# Antibody edits against ribonuclease 3

The target is the RNase III domain of ribonuclease 3 from Leifsonia xyli subsp. xyli.

Target sequence: RSALLEKLGVDIDPELLELALTHRSYAYENGGIPNNERLEFLGDSILGQAVTVKLFRENPGLDEGELAKRRASLVSSVALAEVARGIGLGEYLLLGRGENQSGGREKASILADTVEAVIGAVYLDAG

Starting antibody Fv, numbered sequentially along each chain: VH: QVQLVQSGAEVKKPGASVKVSCKASGYRIRSLYINWVRQATGQGLEWMGWMLPITGDLGYAQKFQGRVTMTRNTSISTAYMELSSLRSEDTAVYYCARARLLDREDSGYAMDVWGQGTTVTVSS VL: QSVLTQPPSVSAAPGQKVTISCSGSSSNIGRFPVYWYQQLPGTAPKLLIYSNNKRPSGIPDRFSGSKSGTSATLGITGLQTGDEADYYCGTGDSREPGGAVFGGGTKLTVL

Folding the sequences together gives this model.
């Protein structure tokens, strides 16, 4: 977990990072503890806002439709999964045994959701 | 020094409510689960519920559902447990306890730091 | 009363070994890791064993734990008078999401 914090370039509570890494399959198998889905929900908004601001400022000639199209591409599951793979995020996931055995650490949807959950965690830690 | 410091002893009449506070020092309360556990005189430990302060997520033991309310104020590193409609059998020492993930492979969360306890006496 | 069953008391002389049993079911010990807590007279519980058999920093290796099926055991060797305490097992339970269930406690007397 210390290695992951270095790759992310952030200094947040390690336990909040653990929550961001907790997939619902793990939570279910461990008695229904909290999982990362609420952090993902928050992080989706935070990421969308940050990308929107950047697109607006850097592309004054583009209309709303073009800006929305570019935003969708930048925050897509494919794009976020590639970011996750670049930092090796999958090896830090808390997955249930069945999900792990079926390749969950490499699933694009899980990786993308986890990136958003980490963004949500960083936002909450920063206050 | 990681500590949980609880509010002082309370004496209550049946039907009243009690609110116990639990202040964390030496760590950020926000990111670790807070559990509430009680212990009646000469009896064992009884789990009441958990809360994750930073998200507000919580779960109450079935036995206390409807009577227990857990809250927090993260800006002053304090968690609270309120038990309403008190009865004489609620006389107990009430503990808050921090829980954290100590083993990623096998884990449930372990209660690794406990408050000193708050004695609540319910008598008419 | 308690979900997990422990003997109410055990005793042994200084220097000897004692074991404390904890019996549960498939919904708790059979599924979740077991923890042990020591409660010295007049104090709050203290974590002694986690994940069935692991010791937190500062707990001497004369304390040990094990789990088999729906039962768990705390072992204490080289008994000292300072080990006189109540000992509780605890674990999760599938019927209380995120929660804990405990044994009734075992009073250890060092004679």
């Amino acid at each position: 977990r210390s290695a992951l914090l270095e790759k992310l370039g952030v200094d947040i509570d390690p336990e909040l990072l653990e929550l961001a890494l907790t997939h619902r399959s793990y939570a279910y198998e461990n008695g229904g503890i909290p999982n990362n889905e609420r952090l993902e929900f928050l992080g989706d908004s935070i990421l969308g806002q940050a990308v929107t601001v950047k697109l607006f400022r850097e592309n004054p000639g583009l209309d709303e439709g073009e800006l929305a199209k570019r935003r969708a591409s930048l925050v897509s599951s494919v794009a976020l999964a590639e970011v996750a793979r670049g930092i090796g995020l999958g090896e830090y996931l808390l997955l249930g045994r069945g999900e792990n055995q079926s390749g969950g650490r490499e699933k694009a949807s899980i990786l993308a959701d986890t990136v958003e959950a980490v963004i949500g965690a960083v936002y909450l830690d920063a206050g | 020094q990681v500590q949980l410091v609880q509010s002082g002893a309370e004496v209550k009449k049946p039907g009243a409510s009690v609110k116990v506070s639990c202040k964390a020092s030496g760590y950020r309360i926000r990111s670790l689960y807070i559990n509430w556990v009680r212990q009646a005189t000469g009896q064992g430990l009884e789990w009441m519920g958990w809360m994750l302060p930073i998200t507000g997520d919580l779960g109450y033991a079935q036995k206390f559902q409807g009577r227990v309310t857990m809250t927090r104020n993260t800006s002053i590193s304090t968690a609270y447990m309120e038990l309403s409609s008190l009865r004489s059998e609620d006389t107990a020492v009430y503990y808050c306890a921090r829980a954290r993930l100590l083993d990623r492979e096998d884990s449930g969360y372990a209660m690794d730091v406990w408050g000193q306890g708050t004695t609540v006496t319910v008598s008419s | 009363q308690s979900v997990l069953t422990q003997p109410p008391s055990v005793s042994a002389a200084p220097g000897q070994k004692v074991t404390i049993s904890c019996s549960g079911s498939s919904s708790n010990i059979g599924r979740f890791p077991v923890y042990w807590y020591q409660q010295l007279p007049g104090t709050a519980p203290k974590l002694l064993i986690y994940s069935n058999n692991k010791r937190p920093s500062g707990i001497p290796d004369r304390f040990s734990g094990s789990k088999s099926g729906t039962s768990a055991t705390l072992g204490i060797t080289g008994l000292q008078t300072g080990d006189e305490a109540d000992y509780y097992c605890g674990t999760g339970d599938s019927r209380e999401p995120g929660g804990a269930v405990f044994g009734g406690g075992t009073k250890l007397t060092v004679l």

All structures and binding effects here are computed, not measured.

## VH R104H

Problem: VH Arg104, in CDR-H3, has unknown contacts because the starting antibody cannot be reliably placed on the target. Does R104H hold the target more firmly?

Solution: No, less firmly, by prediction. Placement remains uncertain, leaving no structural explanation.

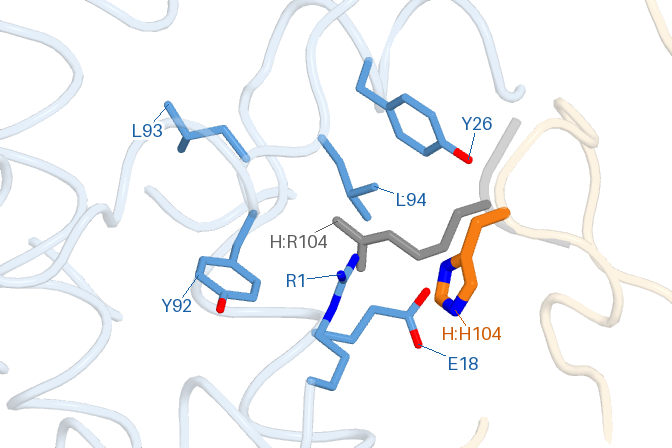
VH R104H (old side chain gray, new orange), with target Glu18, Tyr26 and Leu94 in blue. Here and below, any dashes link polar atoms that lie close in one sampled model; only those that persist from model to model count as bonds in the text.

## VL P97E

Problem: VL Pro97 lies in CDR-L3, its partners also unknown. Is binding gained or reduced with P97E?

Solution: Predicted binding is reduced. Glutamate adds charge and backbone freedom, but no dependable structure shows whether either matters.

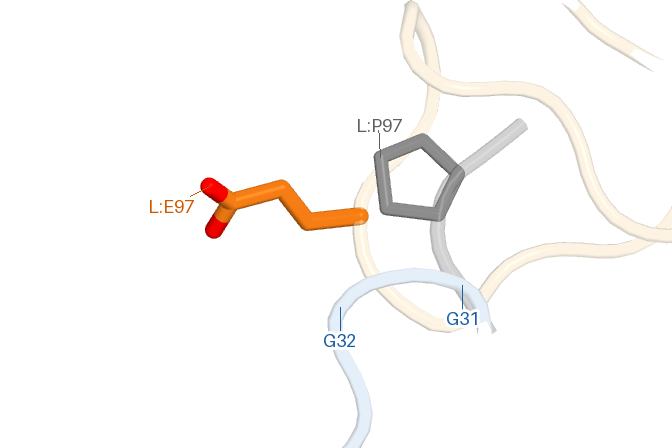
VL P97E with target Gly31 and Gly32.

## VH R28Y + S31R + Y33R + D57Y

Problem: These edits change three CDR-H1 residues and an aspartate in CDR-H2, none with assigned contacts. Do they raise affinity?

Solution: No, computed affinity falls. The complex stays unresolved, and no single edit can be blamed.

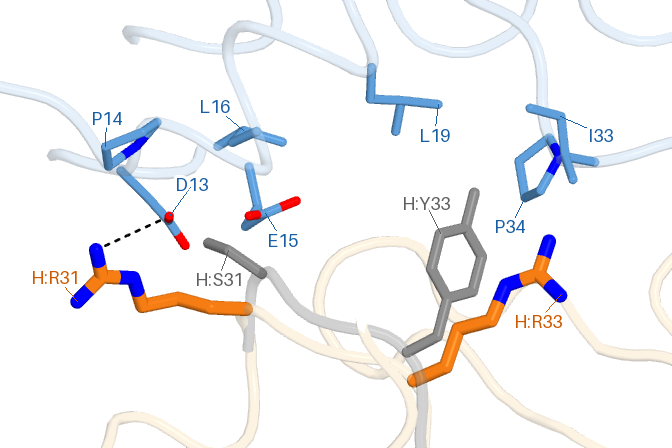
VH S31R + Y33R with target Asp13, Glu15 and Pro34.

## VH S107G

Problem: VH Ser107 sits in CDR-H3, with no established partners. Does S107G make a weaker binder?

Solution: No, a stronger one is predicted, and it becomes the parent sequence. The antibody now has a credible placement, with VH Gly107 grazing target Tyr26 and Asn30. Glycine may allow a turn or close approach that serine hinders.

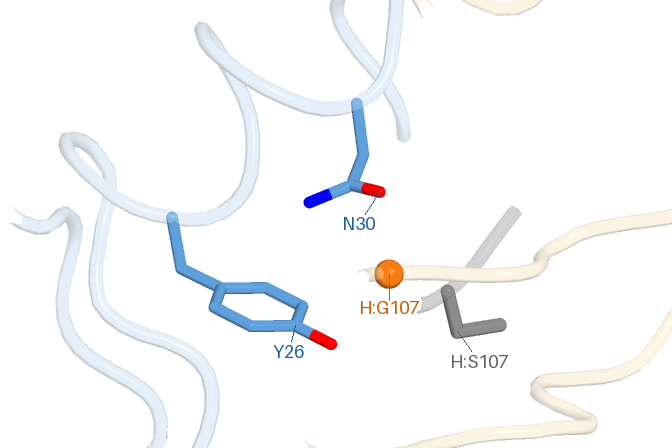
VH S107G with target Tyr26 and Asn30.

## VH Y33E

Problem: VH Tyr33, in CDR-H1, rests against target Pro34. Can Y33E be ordered without losing binding?

Solution: Yes, binding is expected to hold steady; the parent sequence stays. Glutamate still meets target Pro34, suggesting the aromatic ring is dispensable, although VH Leu101 and VL Gly98 lose contacts.

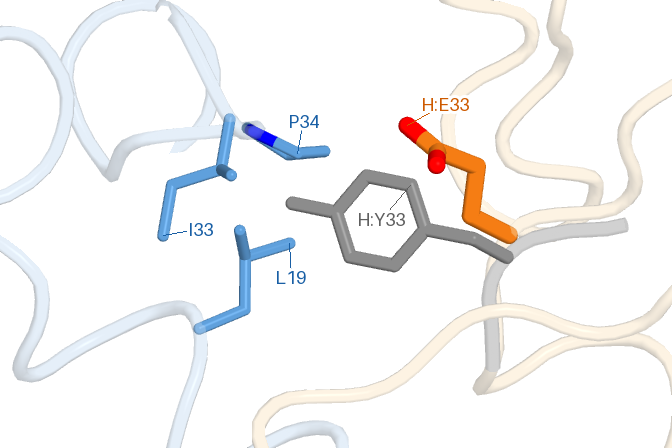
VH Y33E with target Leu19, Ile33 and Pro34.

## VH L32V + Y109H + VL P33R + P97V

Problem: VH Leu32, VH Tyr109 and VL Pro97 lie against target Glu15, Ile33 and Gly32, respectively. VL Pro33 skims target Glu29 and Asn30. How do these edits affect binding?

Solution: Negatively, in the prediction, and placement becomes unreliable. Reduced packing or loops loosened by losing prolines could contribute.

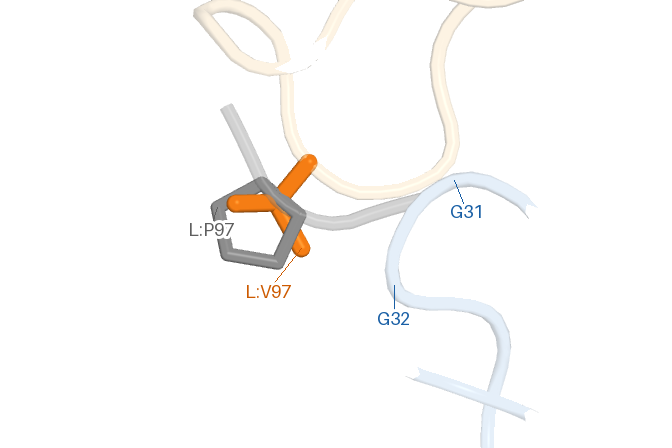
VL P97V with target Gly31 and Gly32.

## VL F32Y

Problem: VL Phe32, in CDR-L1, covers target Glu29, Asn30 and Gly31. Does F32Y grip more firmly than the parent sequence?

Solution: No, just as firmly in the model, so it is not kept. Tyrosine covers the same residues, suggesting its hydroxyl adds little. Elsewhere, VH Arg28 meets target Asp13.

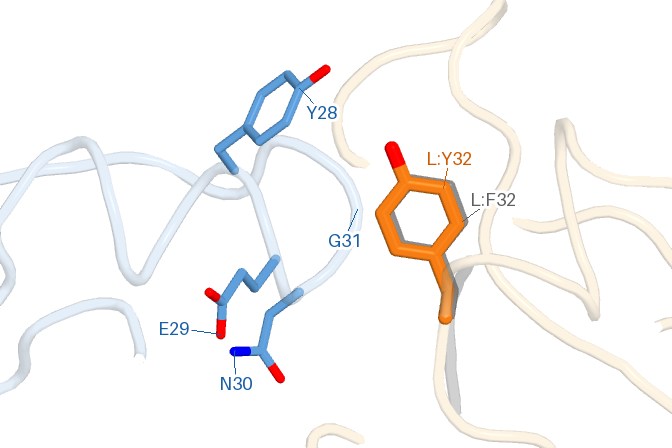
VL F32Y with target Glu29, Asn30 and Gly31.

## VH T55I + D57Q + M111L + VL P97D

Problem: In CDR-H2, VH Thr55 brushes target Leu19, Arg38, Leu39 and Leu124, while VH Asp57 salt-bridges that arginine. VH Met111 has no lasting contact, and VL Pro97 meets target Gly32. Is binding gained or reduced with these edits?

Solution: Reduced, by prediction, with no trustworthy placement. Neutral glutamine cannot keep the salt bridge, a plausible cause that this combination does not isolate.

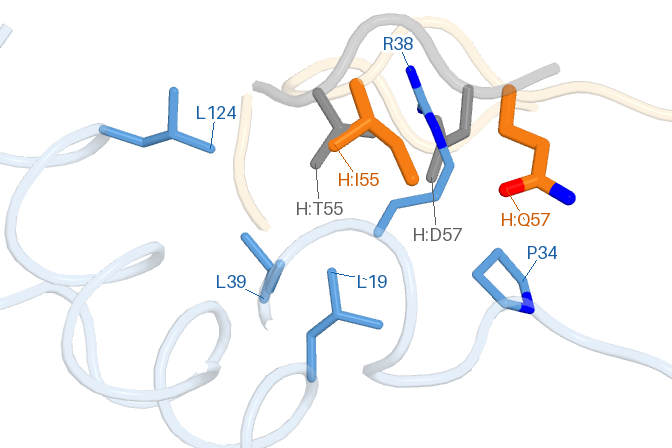
VH T55I + D57Q with target Leu19, Arg38 and Leu124.

## VH T55D

Problem: VH Thr55 only grazes target Arg38 and nearby leucines. Is T55D a gain-of-affinity edit?

Solution: Yes, predicted affinity improves, and the edit is carried forward. VH Asp55 forms a salt bridge with target Arg38. This charge pairing probably outweighs the lost packing of VH Leu101 against target Glu18.

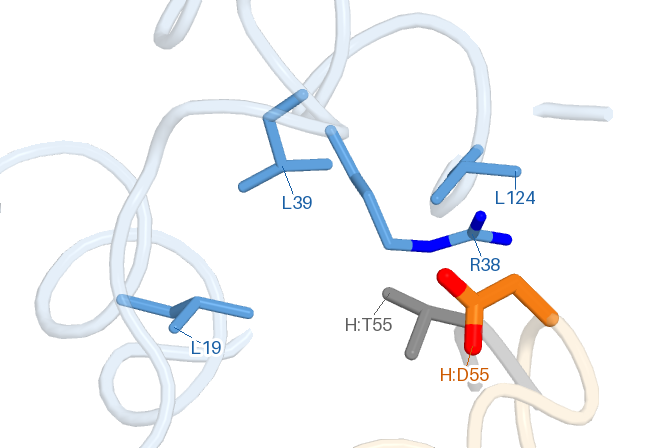
VH T55D with target Arg38, Leu39 and Leu124.

## VL F32Y in the VH Asp55 background

Problem: VL Phe32 still covers target Glu29 through Gly31. Does F32Y weaken this parent sequence?

Solution: No, computed binding is about unchanged, and phenylalanine stays. Either ring makes the same contacts. VH Arg104 gains packing with target Arg1, while VH Arg30 loses a hydrogen bond to target Leu124.

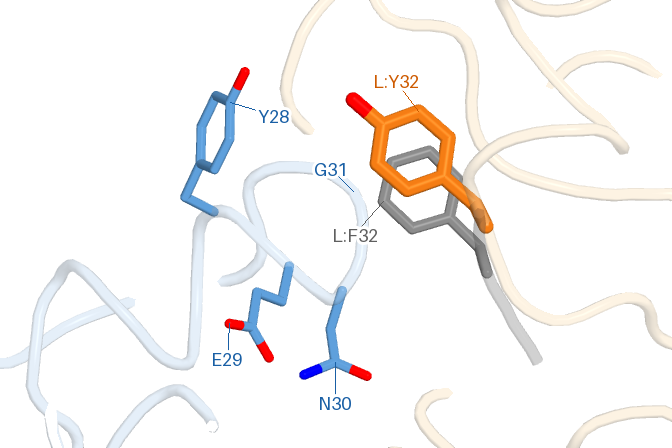
VL F32Y with target Tyr28 through Gly31.

## VH S31N

Problem: VH Ser31, in CDR-H1, touches and hydrogen-bonds target Asp13. Can S31N be ordered without worrying about binding?

Solution: No, predicted binding drops sharply. Asparagine keeps both interactions, and VH Leu101 even gains packing with target Glu18 and Leu94, so the contacts do not explain the loss.

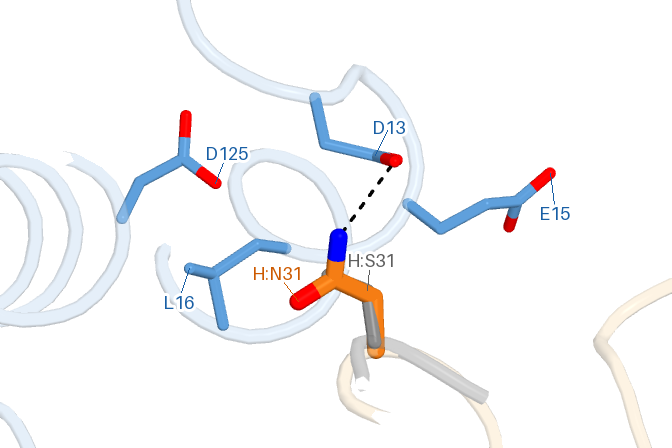
VH S31N with target Asp13, Glu15 and Leu16.

## VL G98K

Problem: VL Gly98, in CDR-L3, hydrogen-bonds target Gly31 and Gly32, backbone to backbone. How is binding affected by G98K?

Solution: Hardly at all, by prediction; glycine stays. Lysine keeps the first bond and trades the second for packing. New packing by VH Leu101 may offset VH Arg100 approaching the similarly positive target Arg1.

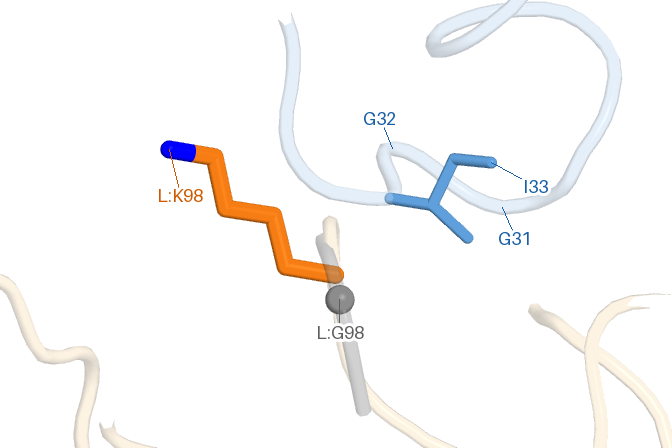
VL G98K with target Gly31, Gly32 and Ile33.

## VH L32V

Problem: VH Leu32, in CDR-H1, leans on target Glu15. Does L32V leave the target more firmly bound?

Solution: No, about as firmly in the model, and leucine stays. The shorter valine still reaches target Glu15. Added packing by VH Ser31 and Leu101 may balance salt bridges lost by VH Arg28 and Arg100.

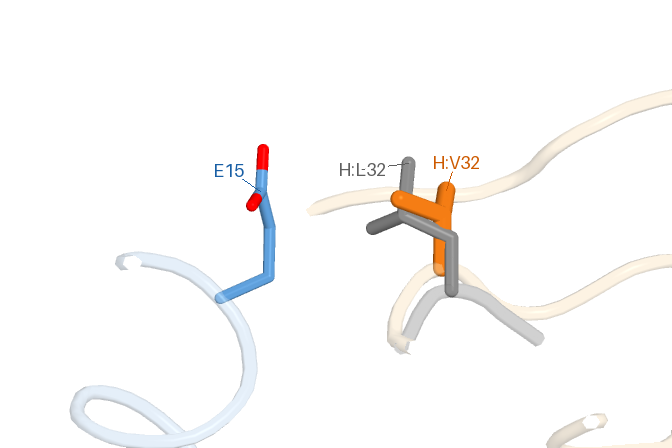
VH L32V with target Glu15.

## VH Y33P

Problem: VH Tyr33 lies against target Pro34. Is binding gained or reduced with Y33P?

Solution: Predicted binding is gained, making this mutant the parent sequence. Proline keeps the contact, VH Gly108's backbone gains a hydrogen bond to target Asn30, and VH Ser31 shifts its packing from target Asp13 to Glu15. VH Arg30 and VL Phe32 lose contacts. Since glutamate also touched target Pro34 without benefit, proline may help by shaping the loop.

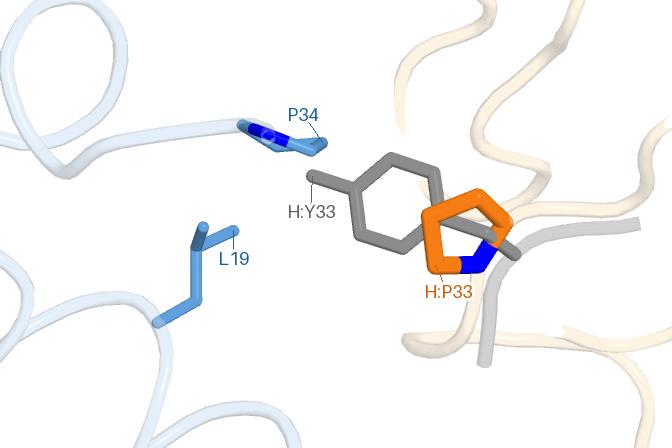
VH Y33P with target Leu19 and Pro34.

## VH L52I

Problem: VH Leu52, in CDR-H2, just reaches target Leu19. Does L52I raise affinity?

Solution: No, modelled affinity is essentially unchanged, and the parent sequence stays. Isoleucine picks up target Pro34 as VH Pro33 releases it, apparently an even exchange.

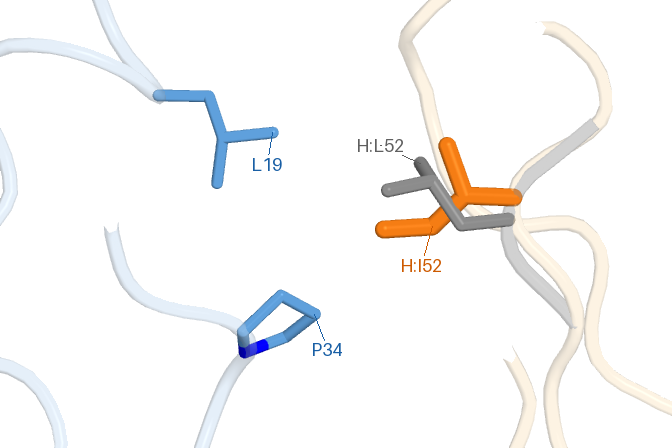
VH L52I with target Leu19 and Pro34.

## VH D55A + D57F + D103I + R104Y

Problem: VH Asp55 and Asp57 salt-bridge target Arg38, and VH Asp103 brushes target Tyr26. VH Arg104 pairs with target Glu18, hydrogen-bonds target Tyr26 and Tyr92, and lies against target Leu94, near target Arg1. Do these edits weaken the binder?

Solution: Yes, it is predicted to be far weaker, and placement becomes uncertain. Removing the charges that pair with target Arg38 and Glu18 probably contributes, though individual effects are unknown.

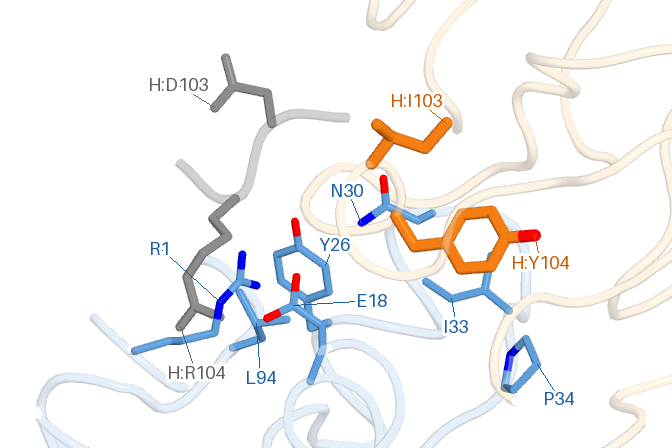
VH R104Y + D103I laid onto the parent sequence's pose, with target Glu18, Tyr26 and Leu94.

## VH L52I + D55T + VL S94G + P97Q

Problem: VH Leu52 grazes target Leu19, and VH Asp55 pairs with target Arg38. In CDR-L3, VL Ser94 has no stable contact, while VL Pro97 skims target Gly31 and Gly32. Does this mutant bind more firmly than the parent sequence?

Solution: Yes, more firmly by prediction, and all four edits are kept. VH Ile52 nestles against target Leu19 and Pro34, and VH Thr55 against target Leu124. VL Gly94 makes a backbone hydrogen bond with target Gly31, replacing that of VL Gly98, while VL Gln97 makes only glancing contact. Broader packing may outweigh the salt bridges lost at VH positions 55 and 104, but no edit earns individual credit.

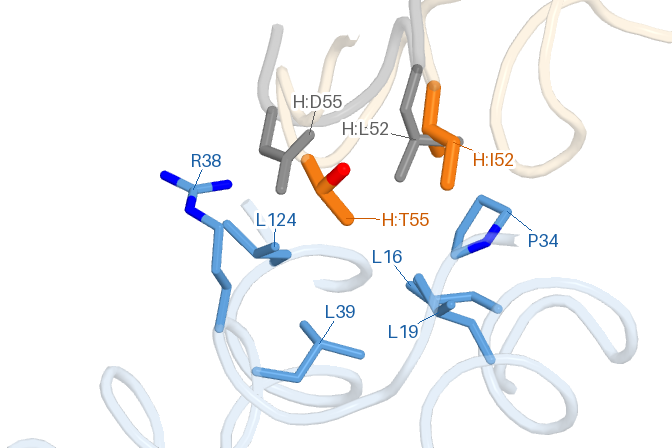
VH D55T + L52I with target Leu19, Pro34, Arg38 and Leu124.

## What the predictions favor

The best design carries VH Y33P + L52I + S107G + VL S94G + P97Q and is predicted to bind far better than the start.

Its sequence: VH: QVQLVQSGAEVKKPGASVKVSCKASGYRIRSLPINWVRQATGQGLEWMGWMIPITGDLGYAQKFQGRVTMTRNTSISTAYMELSSLRSEDTAVYYCARARLLDREDGGYAMDVWGQGTTVTVSS VL: QSVLTQPPSVSAAPGQKVTISCSGSSSNIGRFPVYWYQQLPGTAPKLLIYSNNKRPSGIPDRFSGSKSGTSATLGITGLQTGDEADYYCGTGDGREQGGAVFGGGTKLTVL

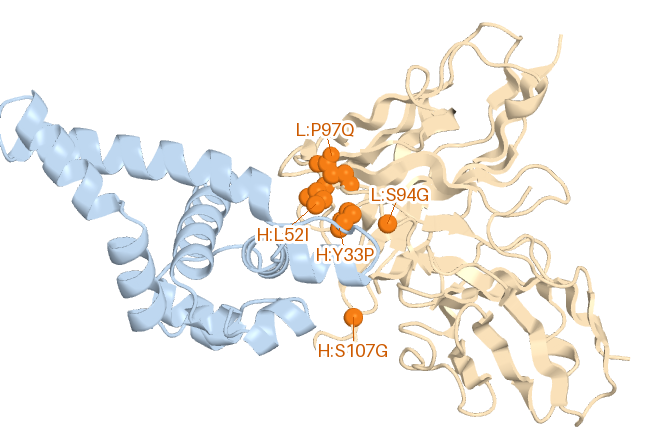
The whole final complex, target pale blue and binder pale orange, with side chains that differ from the start as orange spheres.

The predictions favor complementary charges around hydrophobic packing. VH Arg30 pairs with target Asp13 and Asp125, and VH Asp57 with target Arg38. Nonpolar VH Trp50, Ile52 and Ile54 together cover target Pro34, Leu19, Leu16 and Leu124. In CDR-H3, VH Leu101 and Arg104 engage target Tyr26, while VH Tyr109 covers target Ile33 and Pro34.

Single edits support glycine at VH 107, proline at VH 33 and serine at VH 31. Aspartate helps at VH 55, although the best combination uses threonine. Either phenylalanine or tyrosine suits VL 32, while VL Gly94 and Gly98 hold target Gly31 and Gly32 through backbone hydrogen bonds.

The predictions argue against VH S31N, VH R104H, VL P97E and the tested combinations that remove VH Asp57 or Tyr109.